Interviewer: How does a small protein hold on to a surface of strands and helices, where greasy side chains lie among charged ones and every buried polar group needs a partner? That is the problem posed by the Pcc1-like subunit of the KEOPS complex from Vulcanisaeta.

The target sequence: MIRGSITIEITMKSTEDCQVIALSLLPDEKGLPQGVSSIIKCINDKLIYEVTYNVESDRLLSVYNTIDDFIRNLRIVMESFNGLGR

The starting binder, 64 residues long: GRKIKMIRPLPKPKGTKMRITINFEKDGNEIEIVVEYDEGDDEEDIEEAILDALYEAFQIVANQ

In silico complex, binder last:
Amino acid sequence: MIRGSITIEITMKSTEDCQVIALSLLPDEKGLPQGVSSIIKCINDKLIYEVTYNVESDRLLSVYNTIDDFIRNLRIVMESFNGLGR
Amino acid sequence: GRKIKMIRPLPKPKGTKMRITINFEKDGNEIEIVVEYDEGDDEEDIEEAILDALYEAFQIVANQ
């Protein structure tokens, strides 16, 4: 078993922006692979995405794909947020 | 345990907007990899850099 965590911290323009974006991302966590969990939260203007994993070594790609999916979703949400004028 | 620290070389940063910390534990050993990215010229390049760093980190774990 390989266990660990990956933390991505992204600075937003404001605390309010962070909270709106974080709420837009929460519903997507239901599809996480076995042995993978994540949290999304704001600390002031910083969006914190943390993935915790405990997987067999042949399942590390599942962790990679989880991060890839988050980054794609974040980009879509941020582009929509900026299109609304912030 | 043993701690391995790998920092990707960067030009002088203008303003760091993203920080990635990767931690693994394997066979009682703790491995930490920290990658820092500038804001960059292009958001797509930042996304690719994140995924490349993850891939490299997982290759290190698989090769131990």

Designer: All structures and outcomes here are computed, with nothing measured. The starting binder has no reliably placed pose, so its residues have no contacts to describe.

Interviewer: Take I22->S + E25->K + I50->V + L51->F, in the binder's first strand and its helix. Is predicted binding stronger or weaker?

Designer: Weaker. The mutant also lacks a settled pose, so contacts cannot explain why. The start remains the running best.

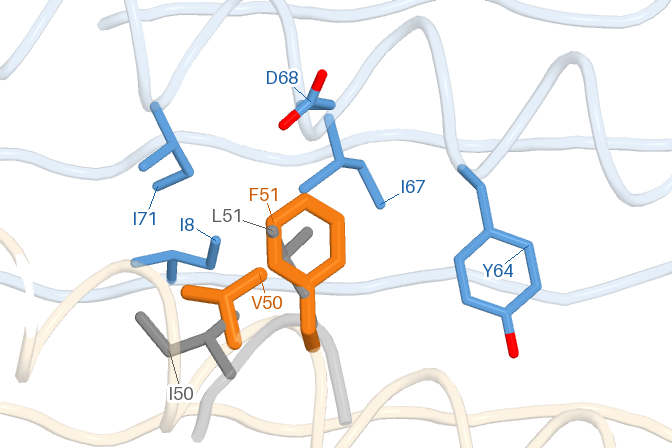
I50->V + L51->F near target I8, Y64, I67, D68 and I71, with old side chains gray, new ones orange and target residues blue. Only one of the repeated predictions is pictured each time, with dashes for its possible hydrogen bonds; some don't hold up in repeat predictions, and the text doesn't count them.

Interviewer: Does Y55->E, in the helix, make a better or a worse binder?

Designer: Neither; it is predicted to stay comparable. Trading a ring for an acid leaves the pose unresolved, and the start stays.

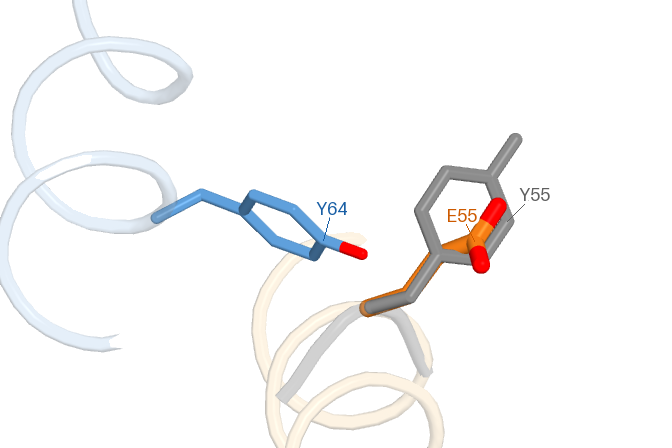
Y55->E beside target Y64.

Interviewer: Does E44->D + E47->R + V61->I, all in the helix, make it stickier?

Designer: No, about equally sticky in the model. Contacts do appear: D44 pairs with target R75, I61 rests on target I2, and R47 pairs with target D68 and lies against I71, though near the like-charged R72. They bring no clear gain and are not carried forward.

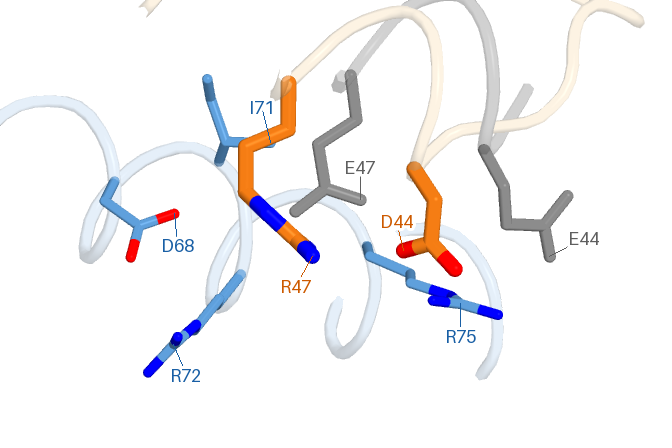
E47->R + E44->D with target D68, I71, R72 and R75.

Interviewer: With K17->A, in the first strand, does it become less sticky?

Designer: No, it is predicted to be equally sticky. There is still no dependable pose, and the lysine stays.

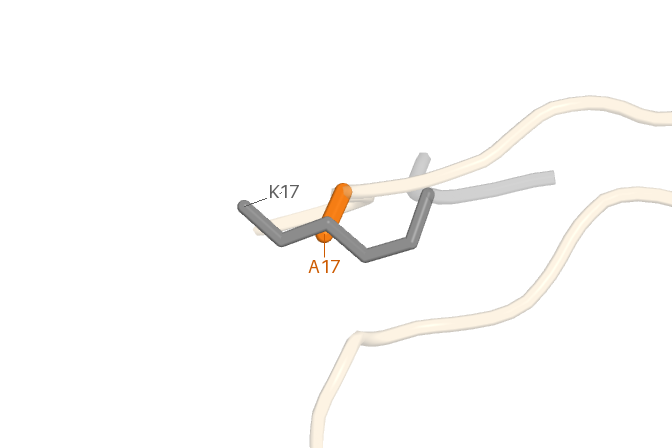
K17->A, with the old binder laid onto the new pose and no target residue close enough to draw.

Interviewer: Would N23->T + F24->L in the strand, together with L54->G in the helix, cost it grip?

Designer: No, its computed grip stays about the same. T23 hydrogen-bonds with target S5 and Y53, L24 meets target I2, and the G54 backbone bonds to target Y64. These contacts bring no clear advantage, so the start remains.

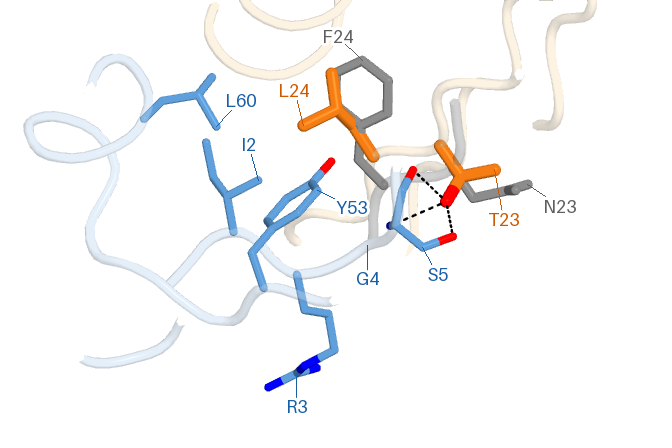
N23->T + F24->L with target I2, R3, G4, S5, Y53 and L60.

Interviewer: What about E44->D + E47->R + Y55->K in the helix: stronger or weaker?

Designer: About equal, by prediction, and not kept. No pose settles, which suggests that the salt bridges seen earlier with D44 and R47 cannot alone anchor the binder.

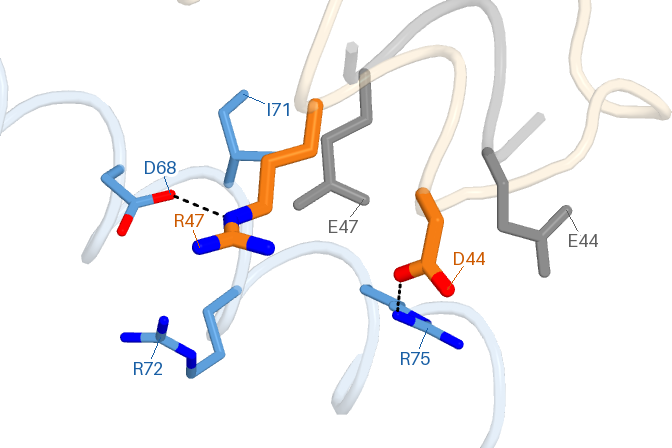
E47->R + E44->D near target D68, I71, R72 and R75.

Interviewer: I20->L + L54->I swaps isomers in the strand and the helix. Better binder or worse?

Designer: A far better one, as modelled, and the new running best. The binder now has a defined pose: I54 nestles against target I6, Y64 and I67, while L20 only brushes target I6, T7 and I8. The changed branching may let strand and helix fit the target together, but neither mutation can be credited alone.

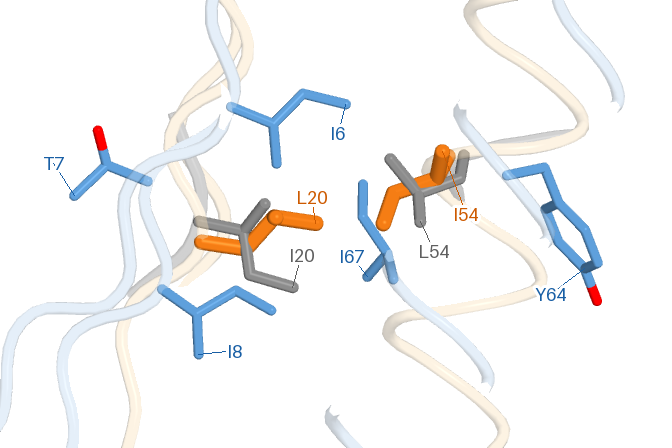
L54->I + I20->L with target I6, T7, I8, Y64 and I67.

Interviewer: Binder A62, in the helix, just grazes target S57 and L60. Does A62->L make it stickier?

Designer: Yes, it is predicted to be stickier, and this becomes the running best. Leucine presses against both residues, probably filling space that alanine leaves open. The gain comes despite a lost hydrogen bond from the binder's N23 backbone to target Y53.

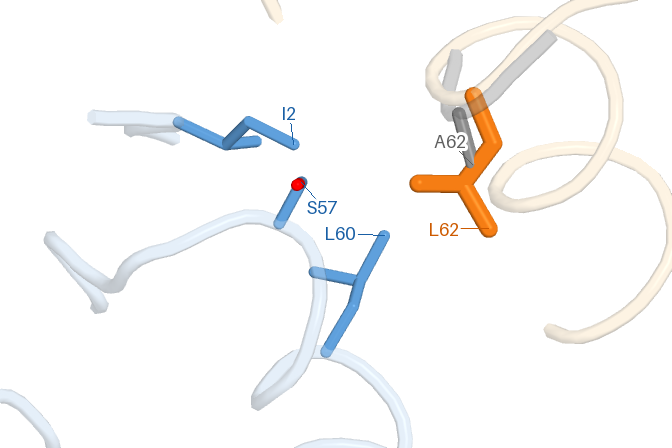
A62->L with target I2, S57 and L60.

Interviewer: Binder R19 pairs with target E9, backbone to backbone. With R19->K, is the binder less sticky?

Designer: No, it becomes stickier in the prediction, so K19 joins the running best. The backbone bond and the positive charge both remain, and the contacts do not explain the gain.

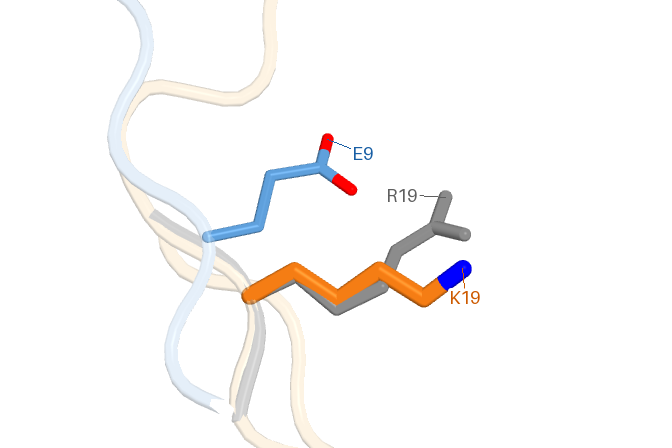
R19->K beside target E9.

Interviewer: Binder E44 lies against target R75. Would E44->D loosen the grip?

Designer: Yes, the computed grip loosens sharply, and E44 stays. Aspartate does form a salt bridge with R75, but its shorter side chain may sacrifice packing or pull the helix out of place. A new charge pair is not automatically a gain.

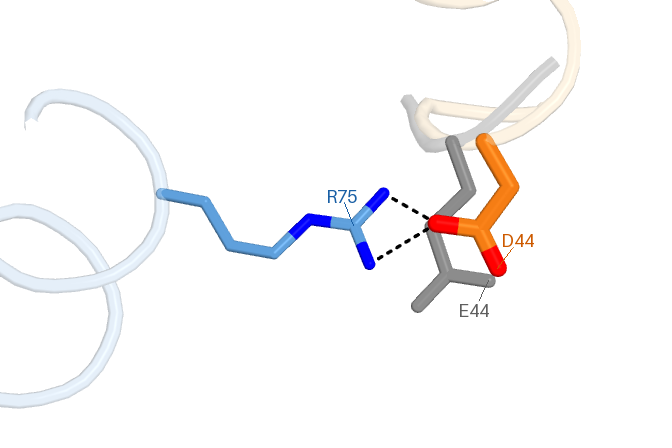
E44->D beside target R75.

Interviewer: Consider E44->W + L62->S, where the old residues rest on target R75 and on target S57 and L60, respectively. Stronger or weaker?

Designer: Much weaker, the model says, so both are dropped. W44 lies against target R75 and E79, while S62 hardly reaches L60. That fits the earlier preference for leucine over a small residue at 62, but losing the acid at 44 could matter too.

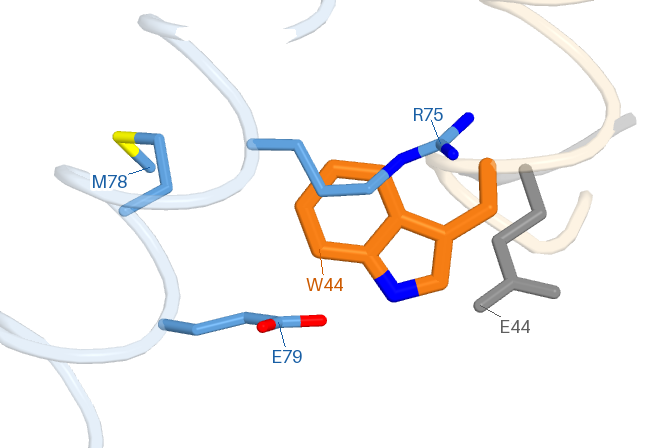
E44->W with target R75, M78 and E79.

Interviewer: Binder K17 bonds to the backbone of target T11 through both its backbone and its side chain. Does K17->V give a better or a worse binder?

Designer: A far worse one, by prediction, so K17 stays. Valine keeps the backbone pairing but cannot make the side-chain bond, which may help secure this end of the strand. Alanine probably made no difference earlier because there was no settled pose to lose.

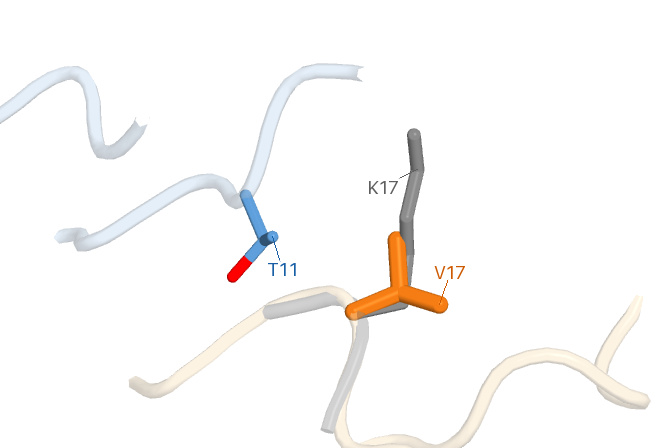
K17->V beside target T11.

Interviewer: Now L20->I + I22->F + E44->D + E47->Q. Binder L20 skims target I6, T7 and I8, I22 sits on target I6, E44 rests on target R75, and E47 touches target I71 and pairs with R75. Is this mutant stickier?

Designer: No, it is predicted to be much less sticky and is set aside. I20 meets target I8, F22 stays on I6, D44 pairs with R75, and Q47 keeps I71 but offers R75 only a hydrogen bond. Binder I50 gains target I71, while contacts made by binder T16, I54 and Y55 are lost. E44->D was costly alone, so the others cannot be judged separately.

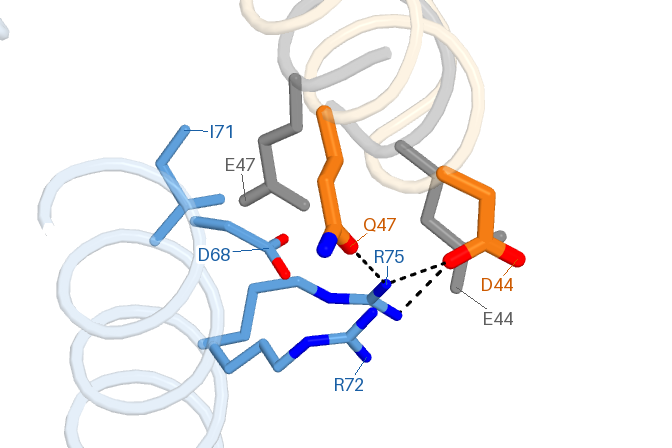
E47->Q + E44->D with target D68, I71, R72 and R75.

Interviewer: The backbone of binder T16, in a loop, bonds to target T11, and E44 still rests on target R75. Does T16->I + E44->D make it less sticky?

Designer: Yes, far less sticky in the model, and the running best is unchanged. I16 loses that bond and only grazes target T11 and M78. D44 again pairs with R75, and that mutation could account for the drop by itself.

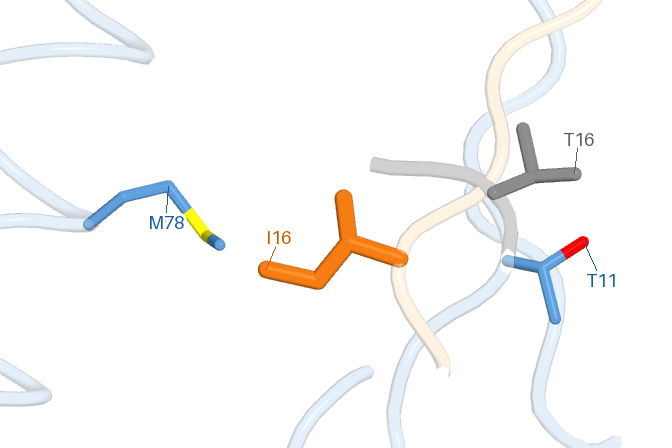
T16->I near target T11 and M78, with the old binder laid onto the new pose.

Interviewer: Binder F24 lightly touches target R3, G4 and Y53; E47 meets target I71 and R75; V61 rests on target I2 and L60. Would F24->V + E47->R + V61->I weaken its hold?

Designer: No, its predicted grip tightens, making this the running best. V24 makes only light contact, and I61 keeps target I2. R47 stays on I71 and pairs with target D68, despite R72 nearby. Binder E25 gains a backbone bond with target R3 and N23 regains Y53, though T16, E44 and Y55 lose contacts. Longer strand pairing and the new salt bridge may both help, but no mutation is isolated.

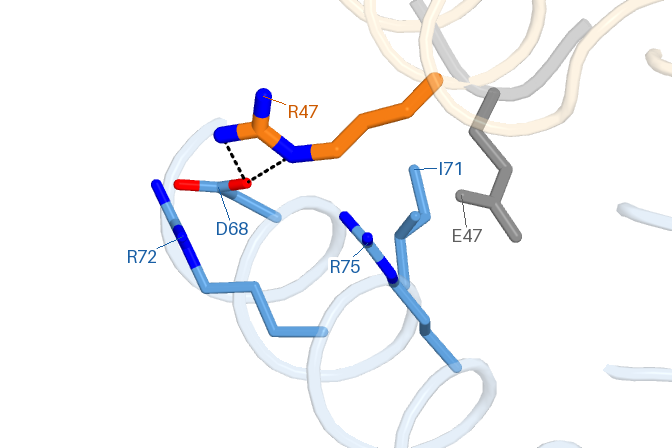
E47->R with target D68, I71, R72 and R75.

Interviewer: Take M18->L + D42->I + E43->S + I54->V. Binder M18 lies on target I8 and I10, and I54 on target I6 and I67. In the binder's loop, D42 has no lasting contact and E43 sits near target E79. Stronger or weaker?

Designer: Stronger, as computed, and all four enter the running best. I42 settles against target L74 and R75, with a backbone bond to R75. S43 just brushes R75, L18 keeps I10, and V54 keeps I6. The loop plausibly benefits from burying a greasy side chain and removing an acid that faced another acid, though the credit cannot be divided.

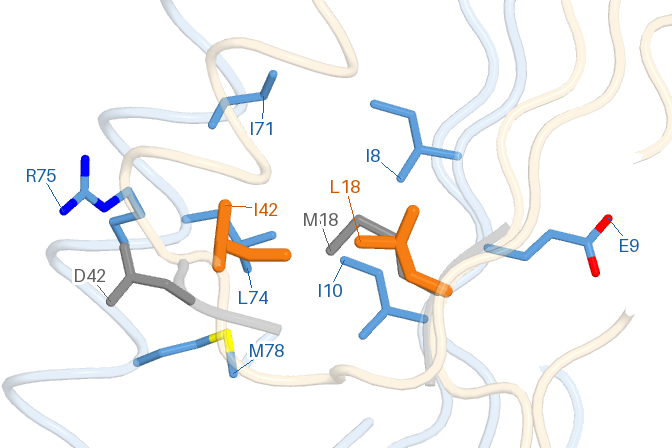
M18->L + D42->I with target I8, E9, I10, I71, L74, R75 and M78.

Interviewer: Binder I22 rests on target I6, E44 now forms a salt bridge with target R75, L51 lies on target Y64 and D68, and F58 on target Y53, L60 and V63. Is I22->F + E44->A + L51->M + F58->W better or worse?

Designer: Far worse, by prediction, and none is kept. F22 stays on I6, M51 adds target I67, and W58 reaches target I6 and Y64 and hydrogen-bonds to Y53. But A44 loses the salt bridge, and binder I61 loses target I2. The missing acid or crowding by the larger rings could be responsible.

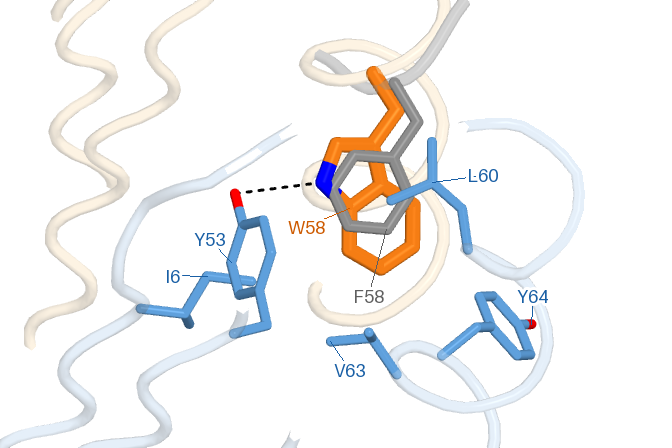
F58->W with target I6, Y53, L60, V63 and Y64.

Interviewer: Binder I22 contacts target I6, while I31, in the second strand, has no regular target contact. Does I22->V + I31->V make it stickier?

Designer: No, it is modelled as about equally sticky. V22 still reaches I6, V31 stays clear of the target, and binder V24 now rests on target Y53. The trimming seems tolerated but is not carried forward.

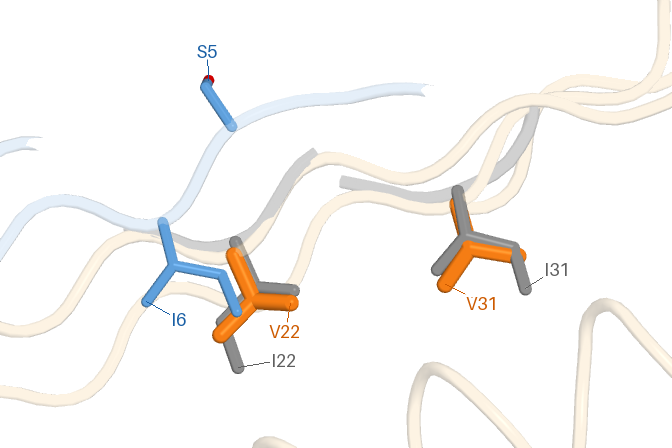
I22->V + I31->V with target S5 and I6.

Interviewer: Which design comes out best overall?

Designer: The one carrying M18->L + R19->K + I20->L + F24->V + D42->I + E43->S + E47->R + L54->V + V61->I + A62->L. It has a confident modelled interface and is predicted to bind far better than the start.

Its sequence: GRKIKMIRPLPKPKGTKLKLTINVEKDGNEIEIVVEYDEGDISEDIREAILDAVYEAFQIILNQ

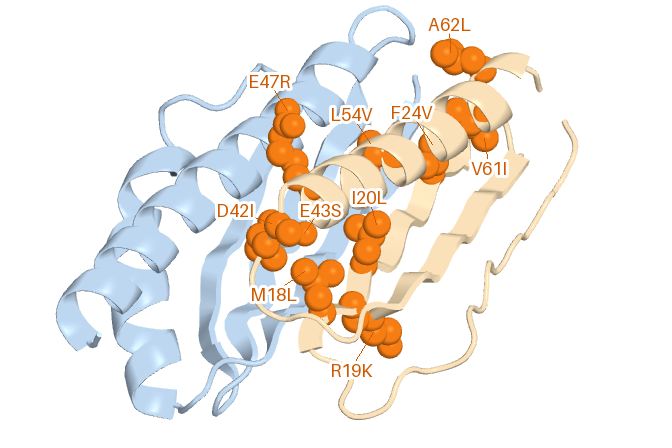
The whole final complex, with the target pale blue, the binder pale orange and side chains that differ from the start as orange spheres.

Interviewer: What does this target want from a binder?

Designer: The predictions favor a strand laid alongside the target's own, with binder K17, K19, T21, N23 and E25 pairing backbones with target T11, E9, T7, S5 and R3. Lysine is preferred to valine at 17 and to arginine at 19.

They also favor well-fitted hydrophobic side chains: binder L18 on target I10, I22 and V54 on I6, I42 on L74, I50 on I71, L51 and Y55 on Y64, F58 on Y53, L60 and V63, I61 on I2, and L62 on S57 and L60. Of these, only leucine at 62 shows its benefit as a single mutation. Around that core, binder E25, E44 and R47 supply opposite charges to target R3, R75 and D68.

The predictions argue against shortening binder E44 to aspartate and, less certainly, against other replacements there, a small residue at 62, or bulkier rings at 22 and 58. Extra contacts alone are a poor guide, since several mutants gain them and still fall in predicted binding.